Researcher: A polar glutamine sits among the hydrophobic strand residues of this site, on a PsbP C-terminal domain-containing protein from Treponema. The target sequence is: MKRFLSILFFAFIFMTYLSAQDYYTDDFKDFTFEMPDGWETTNYPGLKYKIICGDSVKGYNQNMIFISEEISASIDEVVEEYITGKEDTAGLISGSKIISHGKFENNYNIESRKLIMEVSDEKNILKQYFYLFRHNNILYICAATLPDDTNAEIVEMLDASMKTFQIFNKKEEE

The starting minibinder has 66 residues and two helices: MSYPQSILLIASLIGLMAQLYLKFIKALKKADDEGDEEAEEEIIKDWDEKVEEKEKKIREMVERRQ

The predicted pose of the binder on its target:
């Protein structure tokens, strides 16, 4: 009972920040990708987002999450606005710093970008790897959160996984 | 207010909260396996405080962008 209430608070925060129509509670219905080797989907009651988990490294649970939203902006506009934004993000995400960003080559020629950020989590430095895909005015974002000094082999596994990212149209009627 | 300018920030925050969530669930499972109800209650309290703190900051950010 108490554990379930805490999970509901977590899900509630995500719902209040995103509109209900913008949530995908099962993002794998509209897209697919090959899971990084040894990673698993976590299914917890009350959580609207699936968390894809890798092994724990130095006390950090490597994870990926996916969100999607219908937008009219291009990926470059989203990235540029975030990079050049004058909004104070320091109160929300400590020590955020763009490491790199650019085009990402996907196996299915989906318009794709990759962005790498460094962020702080209390006493630790983390890296977030964002893979952005745009199709039919829907922006898909994978955010992988890893320790700052993660083995390059693991990062290569993430890249390989996201290269297999494929979007299925809801309707292929004409 | 333009939501597209904030979506990367939202994704970043969700990823960070997912990390905290996974730590919470693993700690809770360990306390439950050991039958330590006092530790279990403390873990839940600490998690609730962290969630409330993040919720407040997110709400303030959304209000400033209106």
């Amino acid at each position: 009972m108490k554990r379930f209430l805490s999970i509901l608070f977590f899900a509630f925060i995500f719902m209040t920040y995103l509109s209900a129509q913008d949530y995908y509670t099962d993002d794998f219905k509209d897209f697919t990708f090959e899971m990084p080797d040894g990673w698993e989907t976590t299914n917890y009651p009350g959580l609207k987002y699936k968390i894809i988990c890798g092994d724990s490294v130095k006390g950090y649970n490597q994870n990926m999450i996916f969100i999607s939203e219908e937008i009219s902006a291009s990926i470059d506009e989203v990235v540029e606005e975030y990079i050049t934004g004058k909004e104070d993000t320091a109160g929300l995400i400590s020590g955020s710093k763009i490491i790199s960003h650019g085009k990402f080559e996907n196996n299915y020629n989906i318009e794709s970008r990759k962005l790498i950020m460094e962020v702080s989590d209390e006493k630790n430095i983390l890296k977030q790897y964002f893979y952005l895909f745009r199709h039919n005015n829907i922006l898909y974002i994978c955010a992988a959160t890893l320790p700052d000094d993660t083995n390059a082999e693991i990062v290569e596994m993430l890249d390989a996984s996201m290269k297999t990212f494929q979007i299925f149209n809801k309707k292929e009627e004409e | 207010m333009s939501y597209p300018q904030s979506i990367l920030l939202i994704a970043s925050l969700i990823g960070l909260m997912a990390q905290l969530y996974l730590k919470f669930i693993k700690a809770l499972k360990k306390a439950d396996d050991e039958g330590d109800e006092e530790a279990e209650e403390e873990i839940i309290k600490d998690w609730d405080e962290k969630v409330e703190e993040k919720e407040k900051k997110i709400r303030e950010m959304v209000e400033r962008r209106q």

How do they fit together?

Modeller: That glutamine, target Q128, hydrogen bonds with binder S12 on the first helix, which forms most of the interface. Every structure here is predicted, and every outcome is computed from those structures rather than measured. Each round edits the parent, the best binder so far.

Researcher: What does I14->K do on the first helix?

Modeller: It ranks better and becomes the parent. Isoleucine touches target Y49 and I65, while lysine, in a shifted pose, lies against I65 and I67. Its long carbon chain may preserve packing while its charge stays near water.

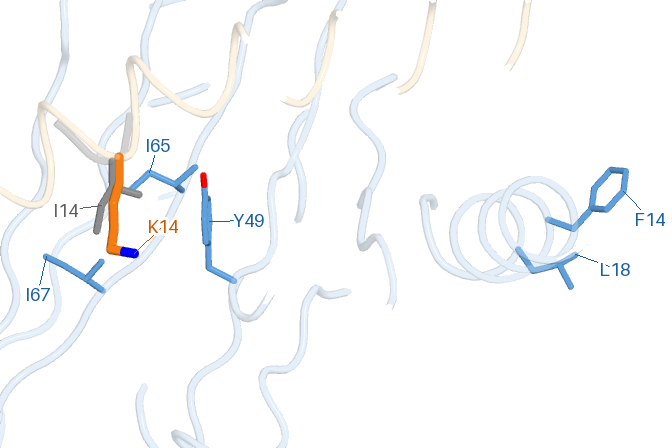
I14->K near target Y49, I65 and I67, with the old side chain gray, the new one orange and target residues blue. These views use one predicted model apiece and draw its polar contacts as dashes; the discussion ignores those that don't recur across predictions.

Researcher: And K23->Y, farther along that helix?

Modeller: It ranks far worse and is dropped. Lysine only grazes target N61, and the tyrosine variant cannot be placed reliably, so the contacts offer no explanation.

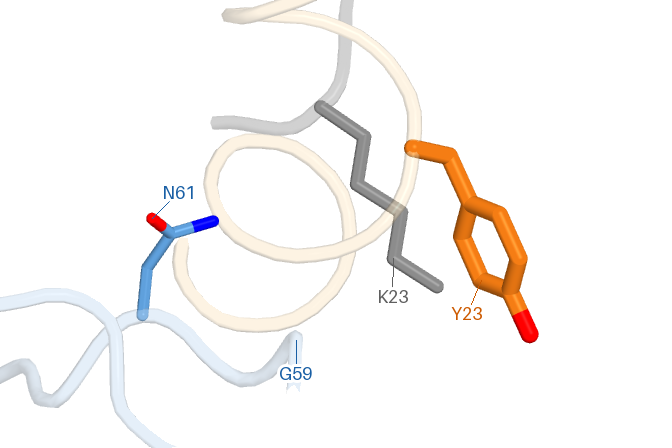
K23->Y laid onto the parent's pose, beside target G59 and N61.

Researcher: What about L8->R, early in the helix?

Modeller: This is predicted to be very harmful, so L8 stays. Leucine nestles among target V78, Y82, F130, L132 and I141. Arginine yields no dependable pose, probably because burying a charge in that hydrophobic pocket is costly.

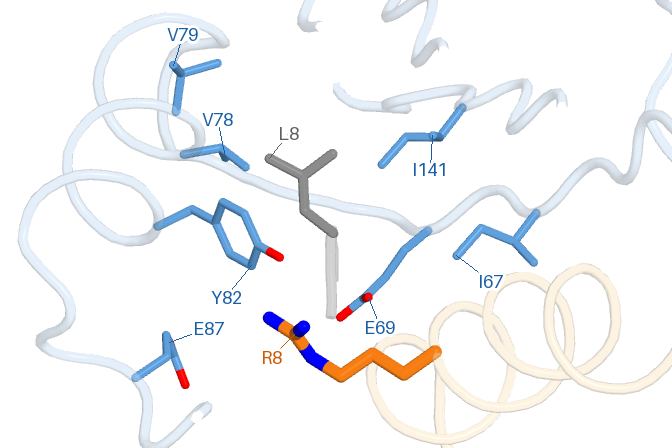
L8->R laid onto the parent's pose, among target V78, V79, Y82 and I141.

Researcher: How does P4->L + Y21->F fare?

Modeller: The pair is predicted to be harmless but no improvement, and the parent stands. In the opening loop, leucine reaches target A73 and E81, where proline has no stable partner. On the first helix, phenylalanine keeps target Y44 and I51 and trades L47 for M15. Binder I7 loses some packing, so gains and losses may cancel.

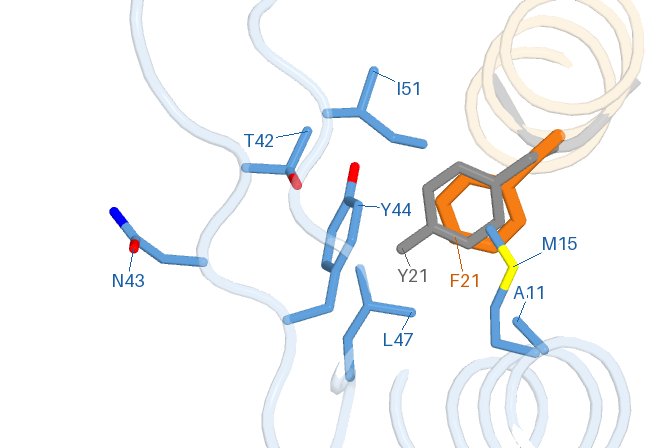
Y21->F with target M15, Y44, L47 and I51.

Researcher: And G35->Y, in the loop between the helices?

Modeller: It ranks about the same and is not kept. Glycine brushes target R3 and tyrosine finds no lasting contact, suggesting this position lies outside the interface.

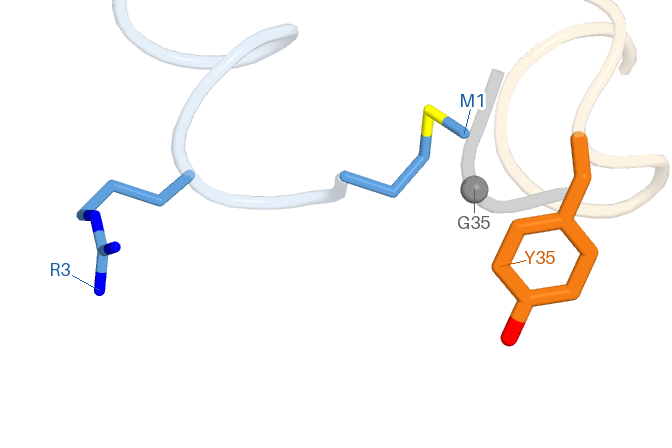
G35->Y near target M1 and R3.

Researcher: What happens with L13->K + L22->V, both on the first helix?

Modeller: That variant is predicted to bind far worse, so both leucines stay. L13 rests against target I93, and L22 against target I51, C53 and N61. The variant adopts a different pose, with lysine forming a salt bridge to target E69 and a hydrogen bond to Y49, and valine meeting target L126. Neither edit can be blamed alone.

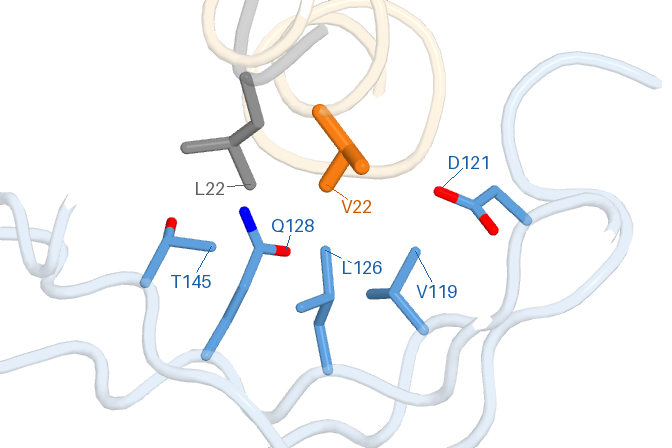
L22->V near target V119, D121 and L126, with the parent laid onto the new pose.

Researcher: And L16->F + Q19->E, on the same helix?

Modeller: Together they are computed to be favorable, and both carry forward. Leucine only skims target I93, V119, L126 and Q128, whereas phenylalanine settles against them and D121, plausibly filling spare room. Glutamate keeps glutamine's contacts with target Y60 and N61, including the bond to the N61 backbone, and adds a hydrogen bond to its side chain. This round cannot divide the credit.

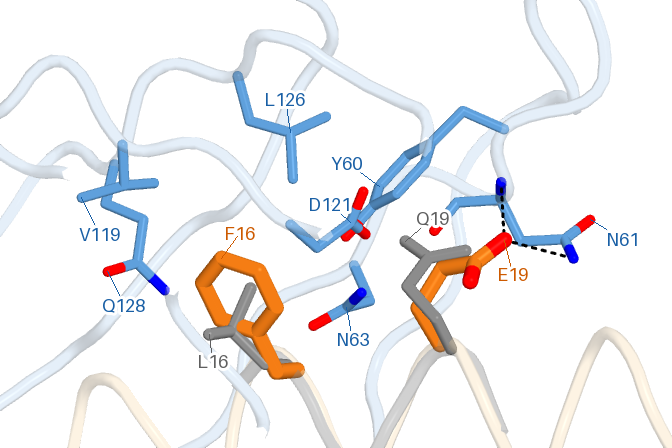
L16->F + Q19->E with target Y60, N61, V119, D121, L126 and Q128.

Researcher: What does S12->Y do?

Modeller: It ranks far worse, and serine remains. Tyrosine reaches target I93, M117 and V119 and keeps the backbone hydrogen bond to Q128, but loses serine's side-chain bond to Q128 and its contact with F130. The pose shifts, suggesting the ring is too bulky here.

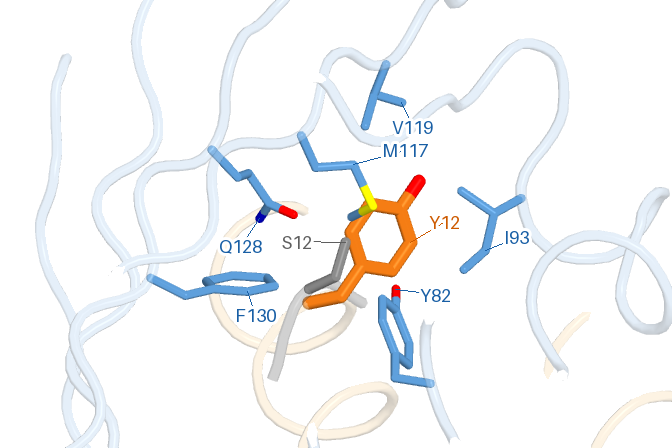
S12->Y among target I93, M117, V119, Q128 and F130.

Researcher: And G15->Q, a helical turn along?

Modeller: It is predicted to be harmful and is set aside. Glycine lightly touches the target strands. Glutamine hydrogen bonds to target T145 and the backbone of A143 and A144, but binder L8, L13 and K14 lose contacts. Making room for a side chain may unseat the helix.

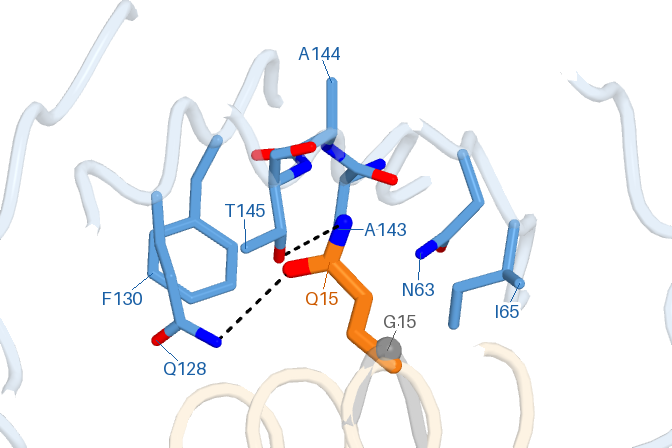
G15->Q beside target I65, A143, A144 and T145.

Researcher: What about R65->Q, at the end of the second helix?

Modeller: Predicted binding is far worse, so arginine stays. Its salt bridge with target E69 disappears, the pose shifts, and glutamine merely grazes target T89. The charge pair probably anchors this end of the binder.

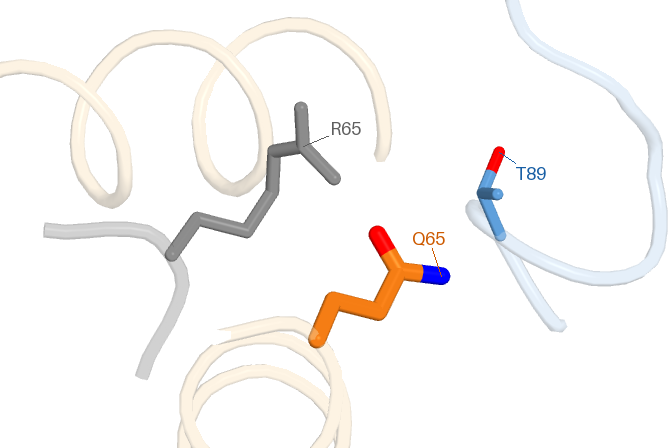
R65->Q near target T89, with the parent laid onto the new pose.

Researcher: How does L22->F do?

Modeller: It is computed to be strongly unfavorable and is dropped. Leucine fits against target I51, C53 and N61, while phenylalanine moves to Y44, G59 and Y60 in a shifted pose. The spot may suit leucine's size and shape, which also fits the valine result, though that involves another edit.

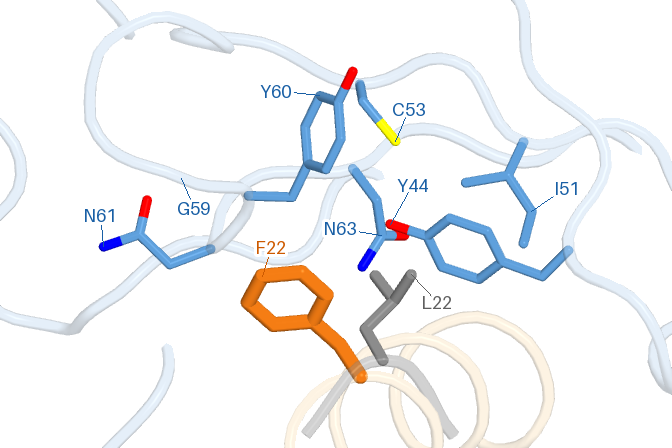
L22->F with target Y44, I51, C53, G59, Y60 and N61.

Researcher: And E19->M + E40->L, one on each helix?

Modeller: The pair ranks far worse, leaving the parent unchanged. Methionine still touches target Y60 and N61 and adds L126 and T145, but the hydrogen bonds to N61 are gone. Binder position 40 has no stable target contact either way. The lost bonds are a likely cause, although neither edit is isolated.

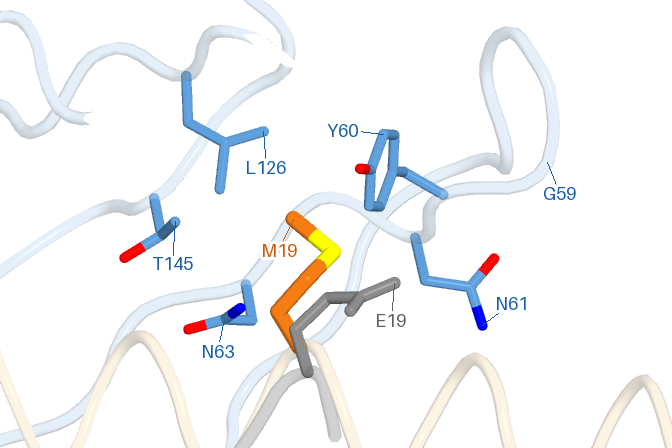
E19->M with target Y60, N61, L126 and T145.

Researcher: What does I25->Q do, late in the first helix?

Modeller: It is predicted to be helpful and gives the new parent. Isoleucine leans on target Y44, while glutamine holds no contact. Binder E55 now hydrogen bonds to that tyrosine, and binder Y21 reaches target P45, so the benefit seems indirect.

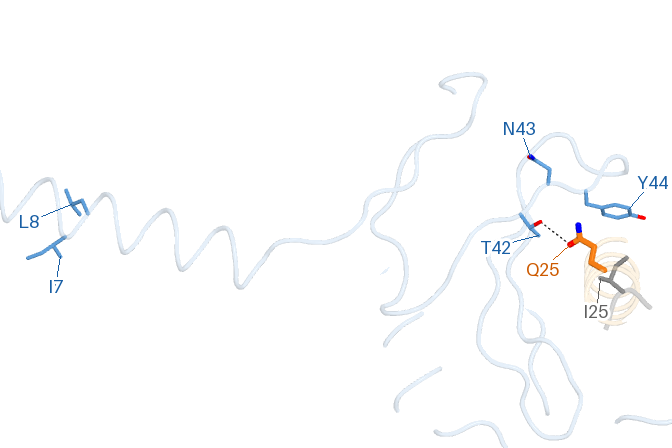
I25->Q near target T42, N43 and Y44.

Researcher: And F16->L, restoring the starting residue?

Modeller: It ranks worse, so F16 is retained. The ring's close packing with target I93, V119, D121, L126 and Q128 gives way to glancing contacts. Because binder E19 is unchanged, this supports a contribution from phenylalanine itself.

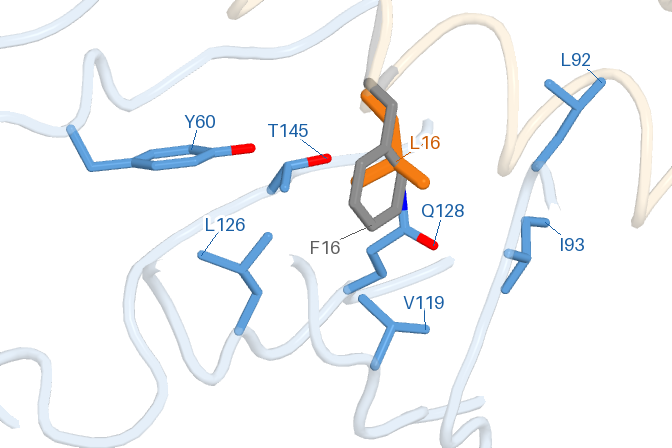
F16->L among target I93, V119, L126 and Q128.

Researcher: What about M17->I, next door?

Modeller: The edit is computed to be unfavorable and is not kept. Methionine touches target L92, whereas isoleucine meets Y44, and binder S6, L8 and L13 lose contacts. A flexible, unbranched chain may fit more easily here.

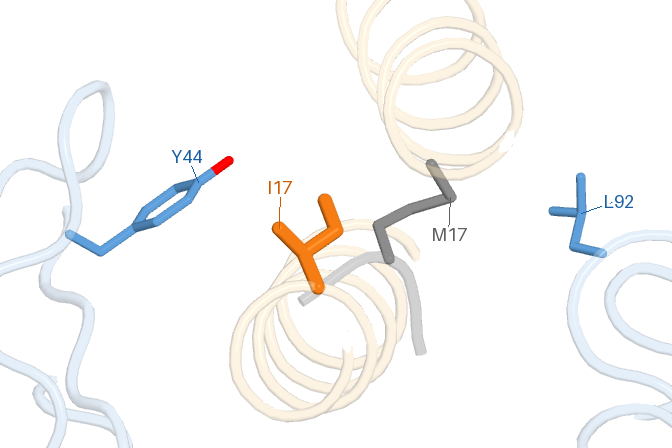
M17->I with target Y44 and L92.

Researcher: And A18->G, one residue on?

Modeller: It is predicted to bind far worse, so alanine stays. Its methyl group rests on target I51, and glycine has nothing to replace it. The pose shifts and binder E55 leaves target Y44. Glycine may also loosen the helix.

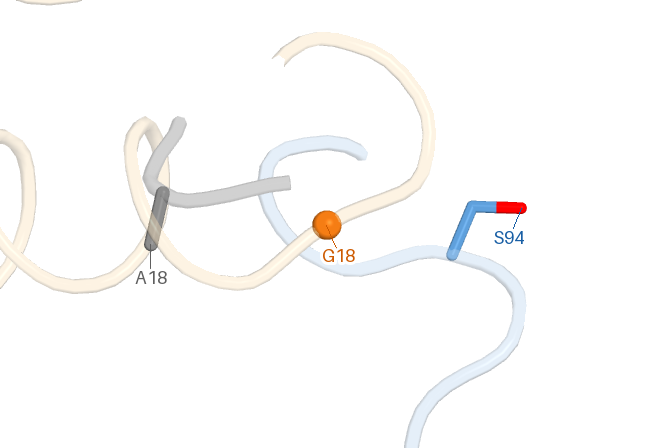
A18->G near target S94, with the parent laid onto the new pose.

Researcher: How does Q25->L fare?

Modeller: It ranks worse, and glutamine stays. Unlike glutamine, leucine contacts target Y44, while binder E55 loses its hydrogen bond there and binder Y21 leaves target P45. This resembles the isoleucine arrangement, suggesting that a hydrophobic residue here competes with E55 for the tyrosine.

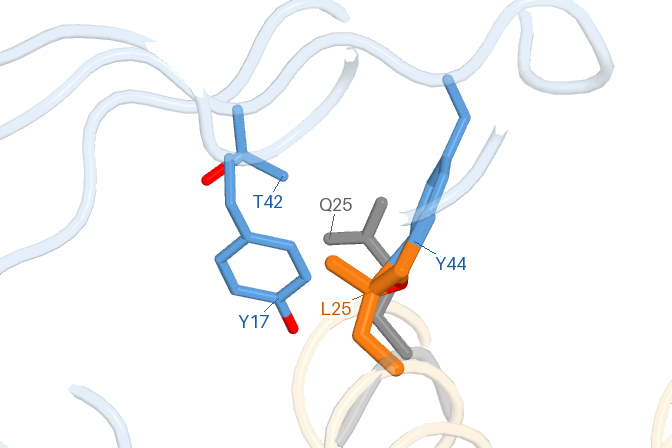
Q25->L near target Y17, T42 and Y44, with the parent laid onto the new pose.

Researcher: Which design is best overall?

Modeller: The one carrying I14->K + L16->F + Q19->E + I25->Q, which ranks far better than the start and has a confidently predicted interface: MSYPQSILLIASLKGFMAELYLKFQKALKKADDEGDEEAEEEIIKDWDEKVEEKEKKIREMVERRQ

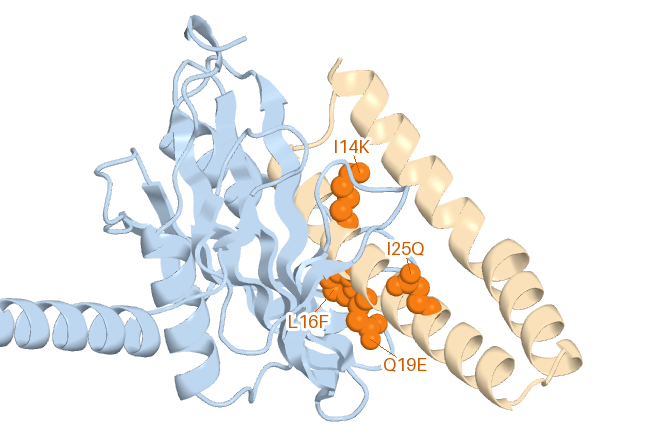
The final complex, with the target pale blue, the binder pale orange and side chains that differ from the start as orange spheres.

Researcher: So what does this target want from a binder?

Modeller: The predictions favor a helix with well-fitted hydrophobic side chains: L8 in the pocket around target Y82 and F130, F16 against target V119 and L126, M17 on target L92, and L22 by target C53. Between them they favor small residues, with S12 bonding to target Q128, G15 facing the strands and A18 on target I51.

At the edges they favor polar partners: binder E19 for target N61, binder R65 for target E69, and binder K14, which in the final model bonds to the backbone of target G46. Glutamine at binder position 25 appears to leave target Y44 free for binder E55.

They disfavor a charge at binder position 8, added bulk at 12, 15 or 22, tyrosine at 23, isoleucine at 17, glycine at 18, a hydrophobic residue at 25 and loss of the salt bridge at 65. Extra contacts from one side chain appear to be a poor trade when they cost the rest of the helix its fit.